The starting design was a 67-residue minibinder modelled against a Mut7-C RNAse domain-containing protein from Pseudomonadota.

Target sequence: MKLLCDEMLKGLARWLRTSGYDVAMEPDGRPDRQLVARALAEGRVLLTRDRFLLQIRDAMRVTVLLEGNGVESCAREITRKLDIDWLLNPFTRCSLCNSPLIEAEPSPQWPPDIRKAYRCPCCNKFYWQGGHVERMRQKLECWQTEFR

Starting design: NASSSSSAARARRMRRVAAFFEKQQRELEERLEEMLKNGASPEAIRIILAMLQELEDEEIEVLDDFQ

The predicted pose of the binder on its target:
Amino acid sequence: MKLLCDEMLKGLARWLRTSGYDVAMEPDGRPDRQLVARALAEGRVLLTRDRFLLQIRDAMRVTVLLEGNGVESCAREITRKLDIDWLLNPFTRCSLCNSPLIEAEPSPQWPPDIRKAYRCPCCNKFYWQGGHVERMRQKLECWQTEFR
Amino acid sequence: NASSSSSAARARRMRRVAAFFEKQQRELEERLEEMLKNGASPEAIRIILAMLQELEDEEIEVLDDFQ
């Protein structure tokens, strides 16, 4: 399942990408008609809180309207509506660019507790095992347990 | 539709906040790459990595406020 988020769901989109989902976003400020057109063309489920988007031709065929405020509320809602697997393939896709991650070359300059790291080939975002990733994984595990 | 005007202002604020974090993220990633190329110490690399983690933690909280 491929997804598309409107610009106001940027936080949710990053968590979905962190879980391993392919989640598209248009550049900020693009018209809603362009979002709907892309969702139709690429076979994506469009996520939005903007009920007026549903007035666009064919929008109801691809759009899931979210009513929650905040990332956790939206995450709970899409788990019920779309059966989201928050542990699909965690930390395999860049949260910023949606690109699959590649293994980073080992470096003697890495702190010794870093044995393996990954990098986004698009934006160079560096990913490594550490406190931040562990905290994010714990949240995904929590959502997987509590929202299903 | 006064709610529509307020929504547009909120979207503009979110775009500015997101752009700020994206710029800071890009600058820290570029500094990390430069430091790795120049043979910086593992201790110096750890500092940059900590700054990247703190920046992302802060961004997650701030973006949640707009969602």

Two binder helices lay across the target. Helix 1 ran from the target's Glu7 and Met8 toward Lys125 and Phe126. Helix 2 returned past the target's Pro111, Trp128, His132 and Arg14, and the binder's tail reached Val71. All structures and binding changes described here were computed, and none was measured experimentally. Each mutant was compared with the parent sequence, the best design up to that point.

## Positions 56 and 59

E56D+E59G was disfavored by the calculation. The shorter Asp56 kept its bonds to the target's Lys125 and His132 and added a salt bridge to Arg14, but Gly59 lost the one Glu59 had made to that arginine. Glycine may also have loosened helix 2.

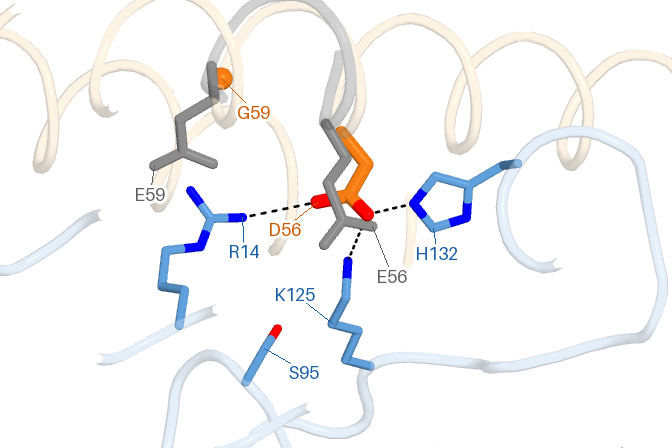
E56D+E59G beside the target's Arg14, Lys125 and His132, with old side chains gray, new ones orange and target residues blue. Here and below, any dashes link polar atoms that lie close in one sampled model; a bond that most other predictions lack is treated as absent in the text.

## Positions 14 and 67

With M14I+Q67I, the modelled interface deteriorated. In helix 1, Ile14 still touched the target's Met8 but exchanged Glu7 for Lys10. In the tail, Ile67 packed widely yet lost Gln67's hydrogen bonds to the target's Leu12, Arg49 and Gly70, suggesting that packing could not replace polar anchoring.

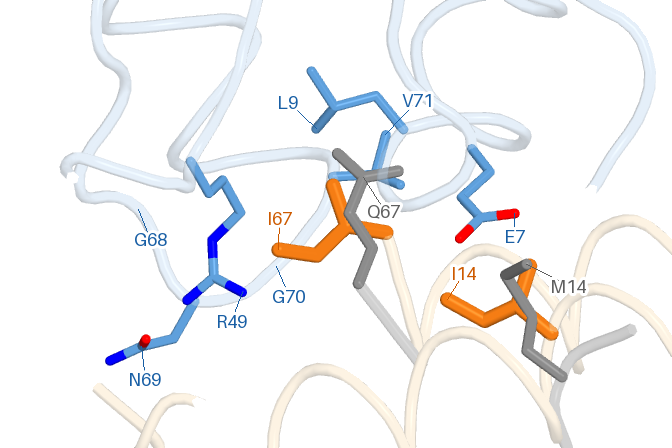
M14I+Q67I with the target's Glu7, Leu9, Arg49, Gly70 and Val71.

## Positions 39 and 42

G39Y+P42L was strongly disfavored, leaving no reliable binding pose. Gly39, between the helices, had grazed the target's Gln109, and Pro42 had packed against it. Glycine permits tight turns and proline often starts helices, so the substitutions may have disturbed the binder's hairpin shape.

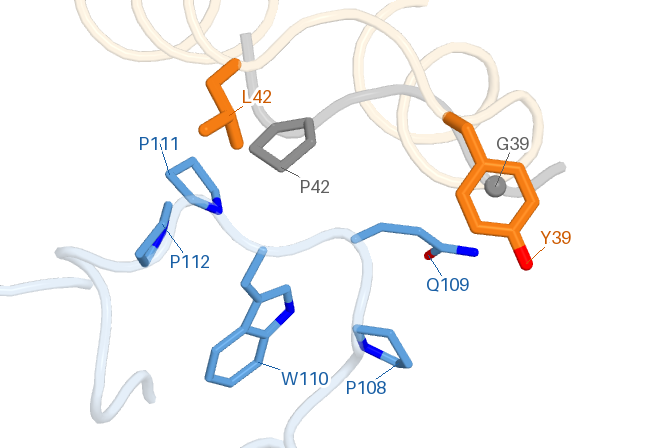
G39Y+P42L near the target's loop from Pro108 to Pro112.

## Positions 15 and 33

The calculation disfavored R15K+E33Q. Like arginine, Lys15 formed a salt bridge to the target's Glu7 and touched Asp28. Farther along helix 1, Gln33 lost Glu33's hydrogen bond to the target's Asn124 and lay against Phe126, making this the likelier source of the decline.

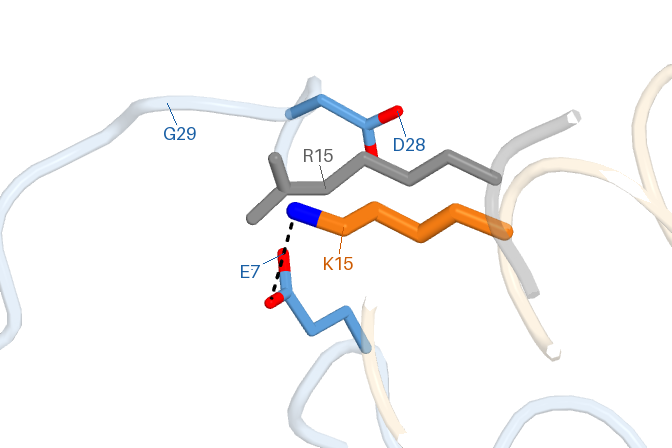
R15K with the target's Glu7, Asp28 and Gly29.

## Positions 45 and 46

I45Q+R46E made the modelled interface far worse, and the binder could not be placed with confidence. Both helix 2 residues had packed on the target's Pro111, with Arg46 also pairing with Asp113. Glutamine reduced the nonpolar surface, while glutamate would probably repel that aspartate.

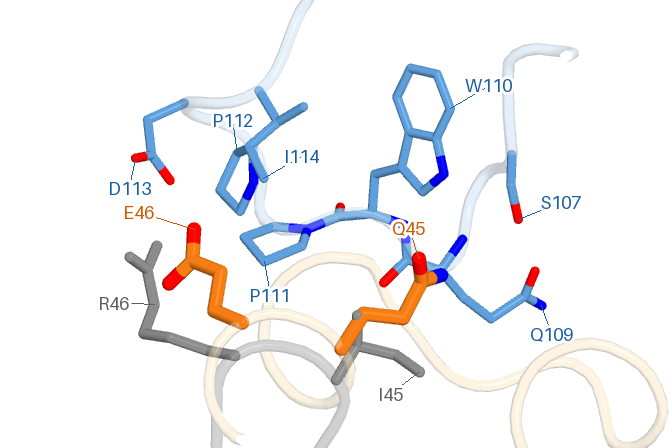
I45Q+R46E laid onto the parent's pose, near the target's Gln109, Pro111 and Asp113.

## Positions 41 and 60

S41D+I60G was heavily disfavored and yielded no dependable pose. The loop residue Ser41 had only brushed the target's Gln109, and Ile60 was just in reach of Trp15, His132 and Met136. Such light contacts explain little, though glycine may have destabilized helix 2.

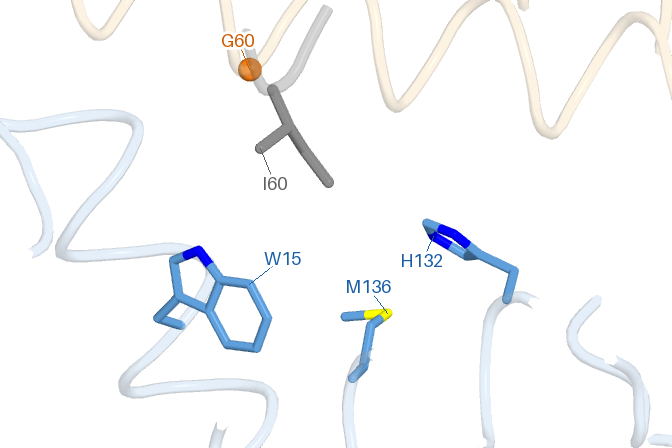
I60G with the target's Trp15, His132 and Met136.

## Positions 29 and 52

The modelled interface deteriorated with E29Q+L52Y. Gln29 moved its hydrogen bond from the backbone of the target's Phe126 to that of Asn124. Tyr52 packed on the target's Lys125, whereas Leu52 had skimmed Trp128. Removing a negative charge beside that lysine was a plausible cost.

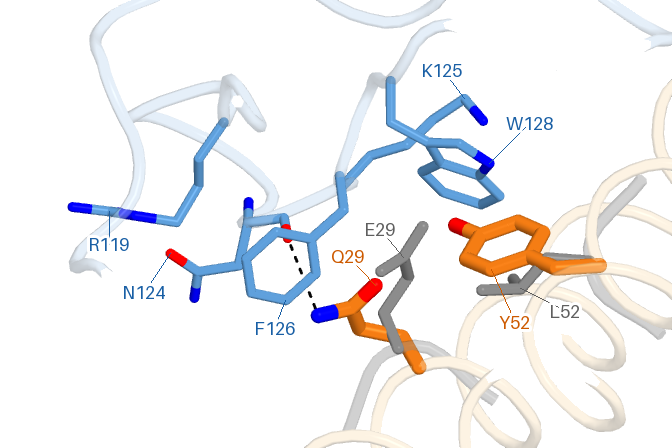
E29Q+L52Y with the target's Asn124, Lys125, Phe126 and Trp128.

## Positions 25 and 67

Q25D+Q67T was favored by the calculation and became the parent sequence. Gln25 had hardly reached the target's Lys125, but Asp25 formed a salt bridge to it, as the binder's Glu29 now did too. Thr67 kept the tail's backbone bonds to the target's Arg49 and Gly70 and hydrogen-bonded to Gly11 in place of Leu12. Better charge pairing may have helped, but neither substitution was tested alone.

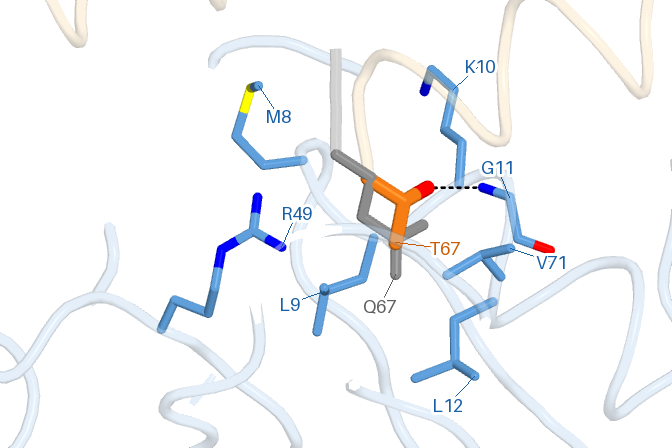
Q67T with the target's Leu9, Gly11, Leu12, Arg49 and Val71.

## Positions 52 and 56

L52K+E56A caused a large deterioration, with no trustworthy pose remaining. Leu52 had packed on the target's Trp128, while Glu56 now only grazed Arg14, Lys125 and His132. Adding a positive charge and removing a negative one probably suited this basic surface poorly.

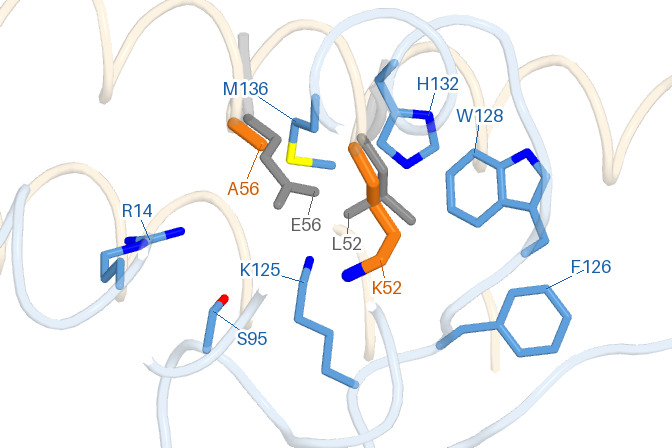
L52K+E56A laid onto the parent's pose, near the target's Arg14, Lys125, Trp128 and His132.

## Positions 33 and 59

The calculation strongly disfavored E33R+E59N. In the parent, Glu33 had formed a salt bridge with the target's Arg119, and Glu59 another with Arg14. Both disappeared, leaving Arg33 and Asn59 scarcely touching the target. Acids appeared better matched to these arginines, although the two losses could not be separated.

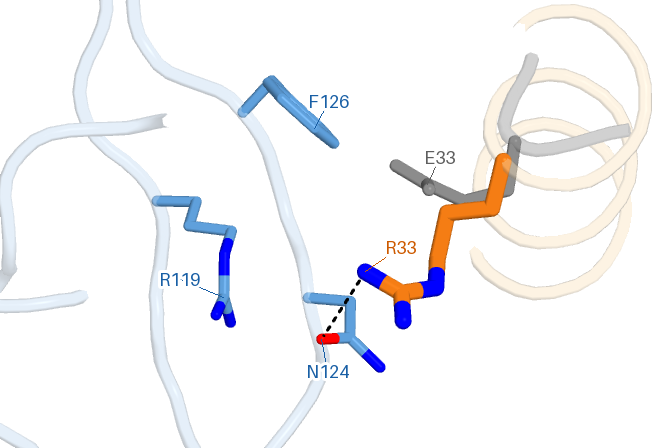
E33R with the target's Arg119, Asn124 and Phe126.

## Positions 15 and 57

R15K+D57E left the modelled interface essentially unchanged, and the parent was retained. Lys15 paired with the target's Asp28 instead of Glu7. Glu57 preserved the salt bridge to the target's Arg135 and packed on His132. Conserving each charge seemed sufficient, which also pointed to E33Q as the problem in the earlier R15K mutant.

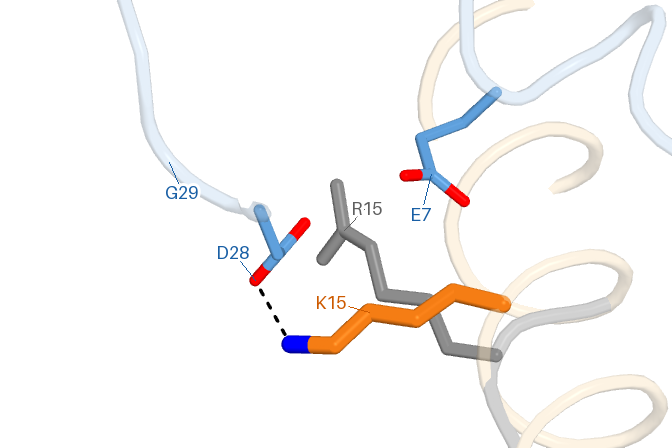
R15K beside the target's Glu7, Asp28 and Gly29.

## Positions 25 and 45

With D25W+I45L, the modelled interface deteriorated sharply. Trp25 rested against the target's Lys125 without Asp25's salt bridge, and the binder's Glu29 lost its own bridge to that lysine. Leu45 kept the target's Gln109 but lost Pro111, suggesting that side-chain shape mattered even between isomers. Either substitution could have dominated.

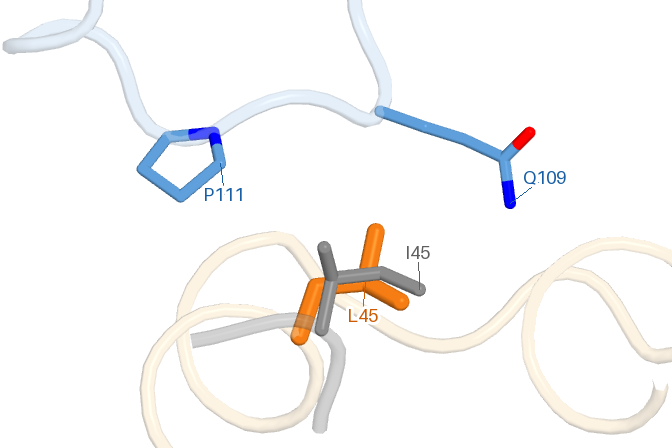
I45L with the target's Gln109 and Pro111.

## Positions 49 and 63

L49P+L63G was strongly disfavored, and no convincing pose emerged. Leu49 had nestled among the target's Pro111, Phe126 and Trp128, and Leu63 had covered Arg14. Besides removing this packing, proline and glycine probably disrupted helix 2.

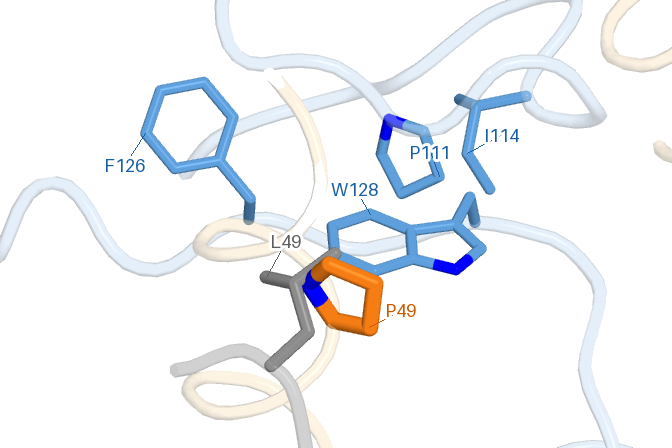
L49P with the target's Pro111, Ile114, Phe126 and Trp128.

## Positions 11 and 53

The modelled interface improved with A11L+Q53D, which became the parent sequence. Leu11 packed on the target's Glu7 and Met8, which alanine had only grazed. Asp53 gave up Gln53's packing on the target's Trp128 but kept hydrogen bonds to the backbone of Gly131 and His132, and the binder's Glu56 and Asp57 regained contacts with His132. Added burial and a carboxylate near the start of a target helix could both have contributed.

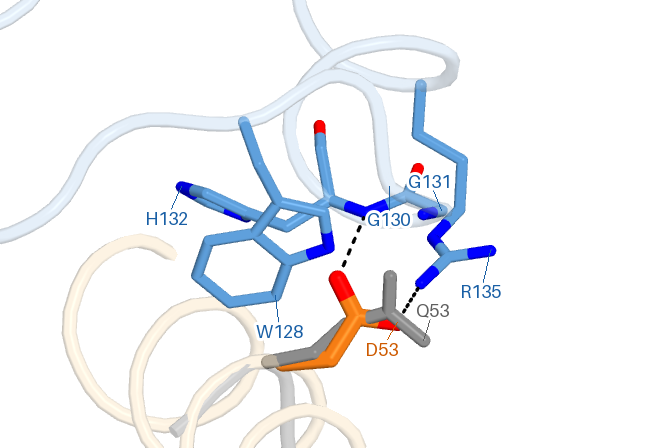
Q53D with the target's Trp128, Gly131, His132 and Arg135.

## Positions 60 and 67

I60F+T67I was disfavored by the calculation. Phe60 kept Ile60's packing on the target's Arg14 and Trp15 and extended to His132 and Met136. Ile67 touched more of the target than Thr67, including Leu9 and Asn69, and formed a backbone bond to Arg49, but lost the one to Gly70. As in the earlier Ile67 mutant, broader packing came with a poorer prediction.

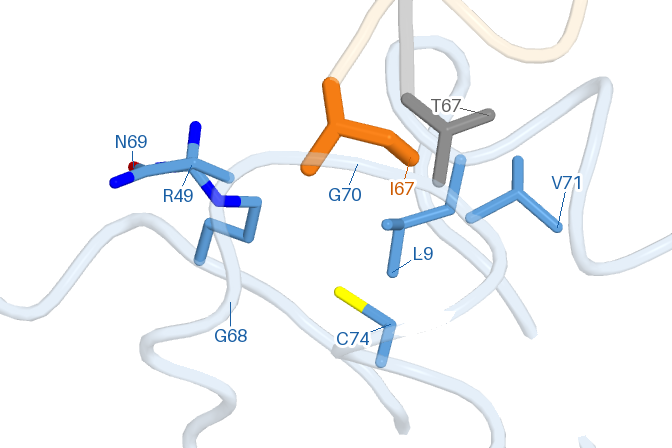
T67I with the target's Leu9, Arg49, Asn69, Gly70 and Val71.

## Positions 21 and 60

F21Y+I60F made no appreciable difference to the calculation, so the parent stayed. Neither Phe21 nor Tyr21 made steady contact with the target. Phe60 again added the target's Met136 to its contacts with Arg14 and Trp15. This apparent tolerance suggested that T67I had caused the preceding decline.

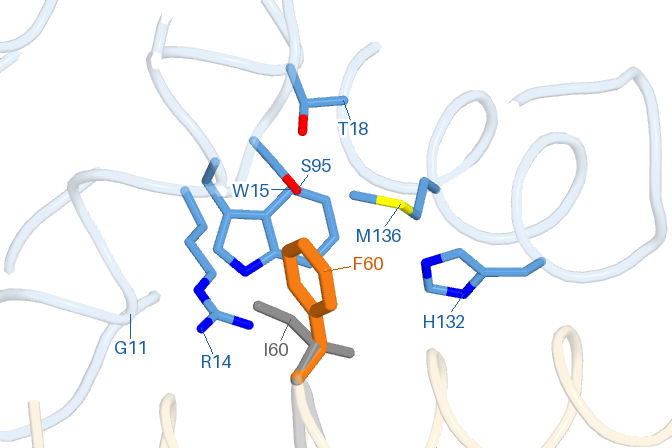
I60F with the target's Arg14, Trp15, His132 and Met136.

## The resulting design

The best design carried A11L+Q25D+Q53D+Q67T. Its interface was confidently modelled and was favored over that of the starting design.

Final design: NASSSSSAARLRRMRRVAAFFEKQDRELEERLEEMLKNGASPEAIRIILAMLDELEDEEIEVLDDFT

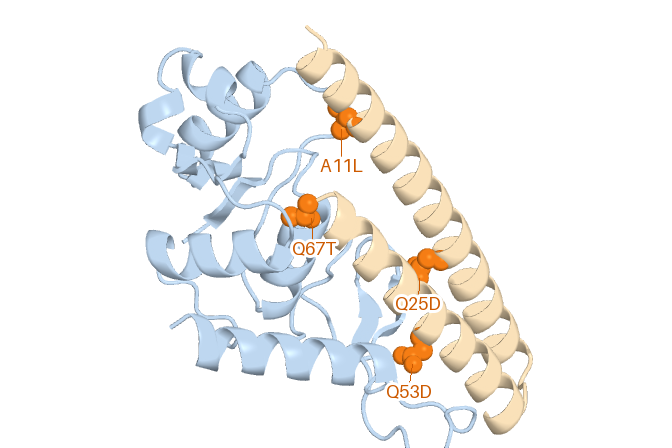
The final complex, with the target pale blue, the binder pale orange and the substituted side chains as orange spheres.

## What the target wants

Because substitutions came in pairs, preferences at single positions remain inferences. The predictions favored acidic binder residues along the target's basic surface: Asp25, Glu29 and Glu56 at Lys125, Glu33 at Arg119, Asp57 or Glu57 at Arg135, and Glu59 at Arg14. Asp53 suited the backbone of the target's Gly131 and His132. Positive charge fitted opposite the target's acids, with Arg46 at Asp113 and arginine or lysine at binder position 15 near Glu7 and Asp28.

They also favored nonpolar packing by the binder's Ile45, Leu49 and Leu52 across the target's Pro111, Phe126 and Trp128, and by Leu11 and Met14 at Met8. Binder position 60 accepted isoleucine or phenylalanine against the target's Trp15. At position 67, the preferred designs had a polar residue whose backbone bonded to the target's Gly70.

The calculations argued against removing or reversing the paired charges, placing glycine or proline within helix 2, replacing the turn's Gly39 and Pro42 together, and ending the binder with isoleucine. Extra contacts alone did not reliably improve predicted binding.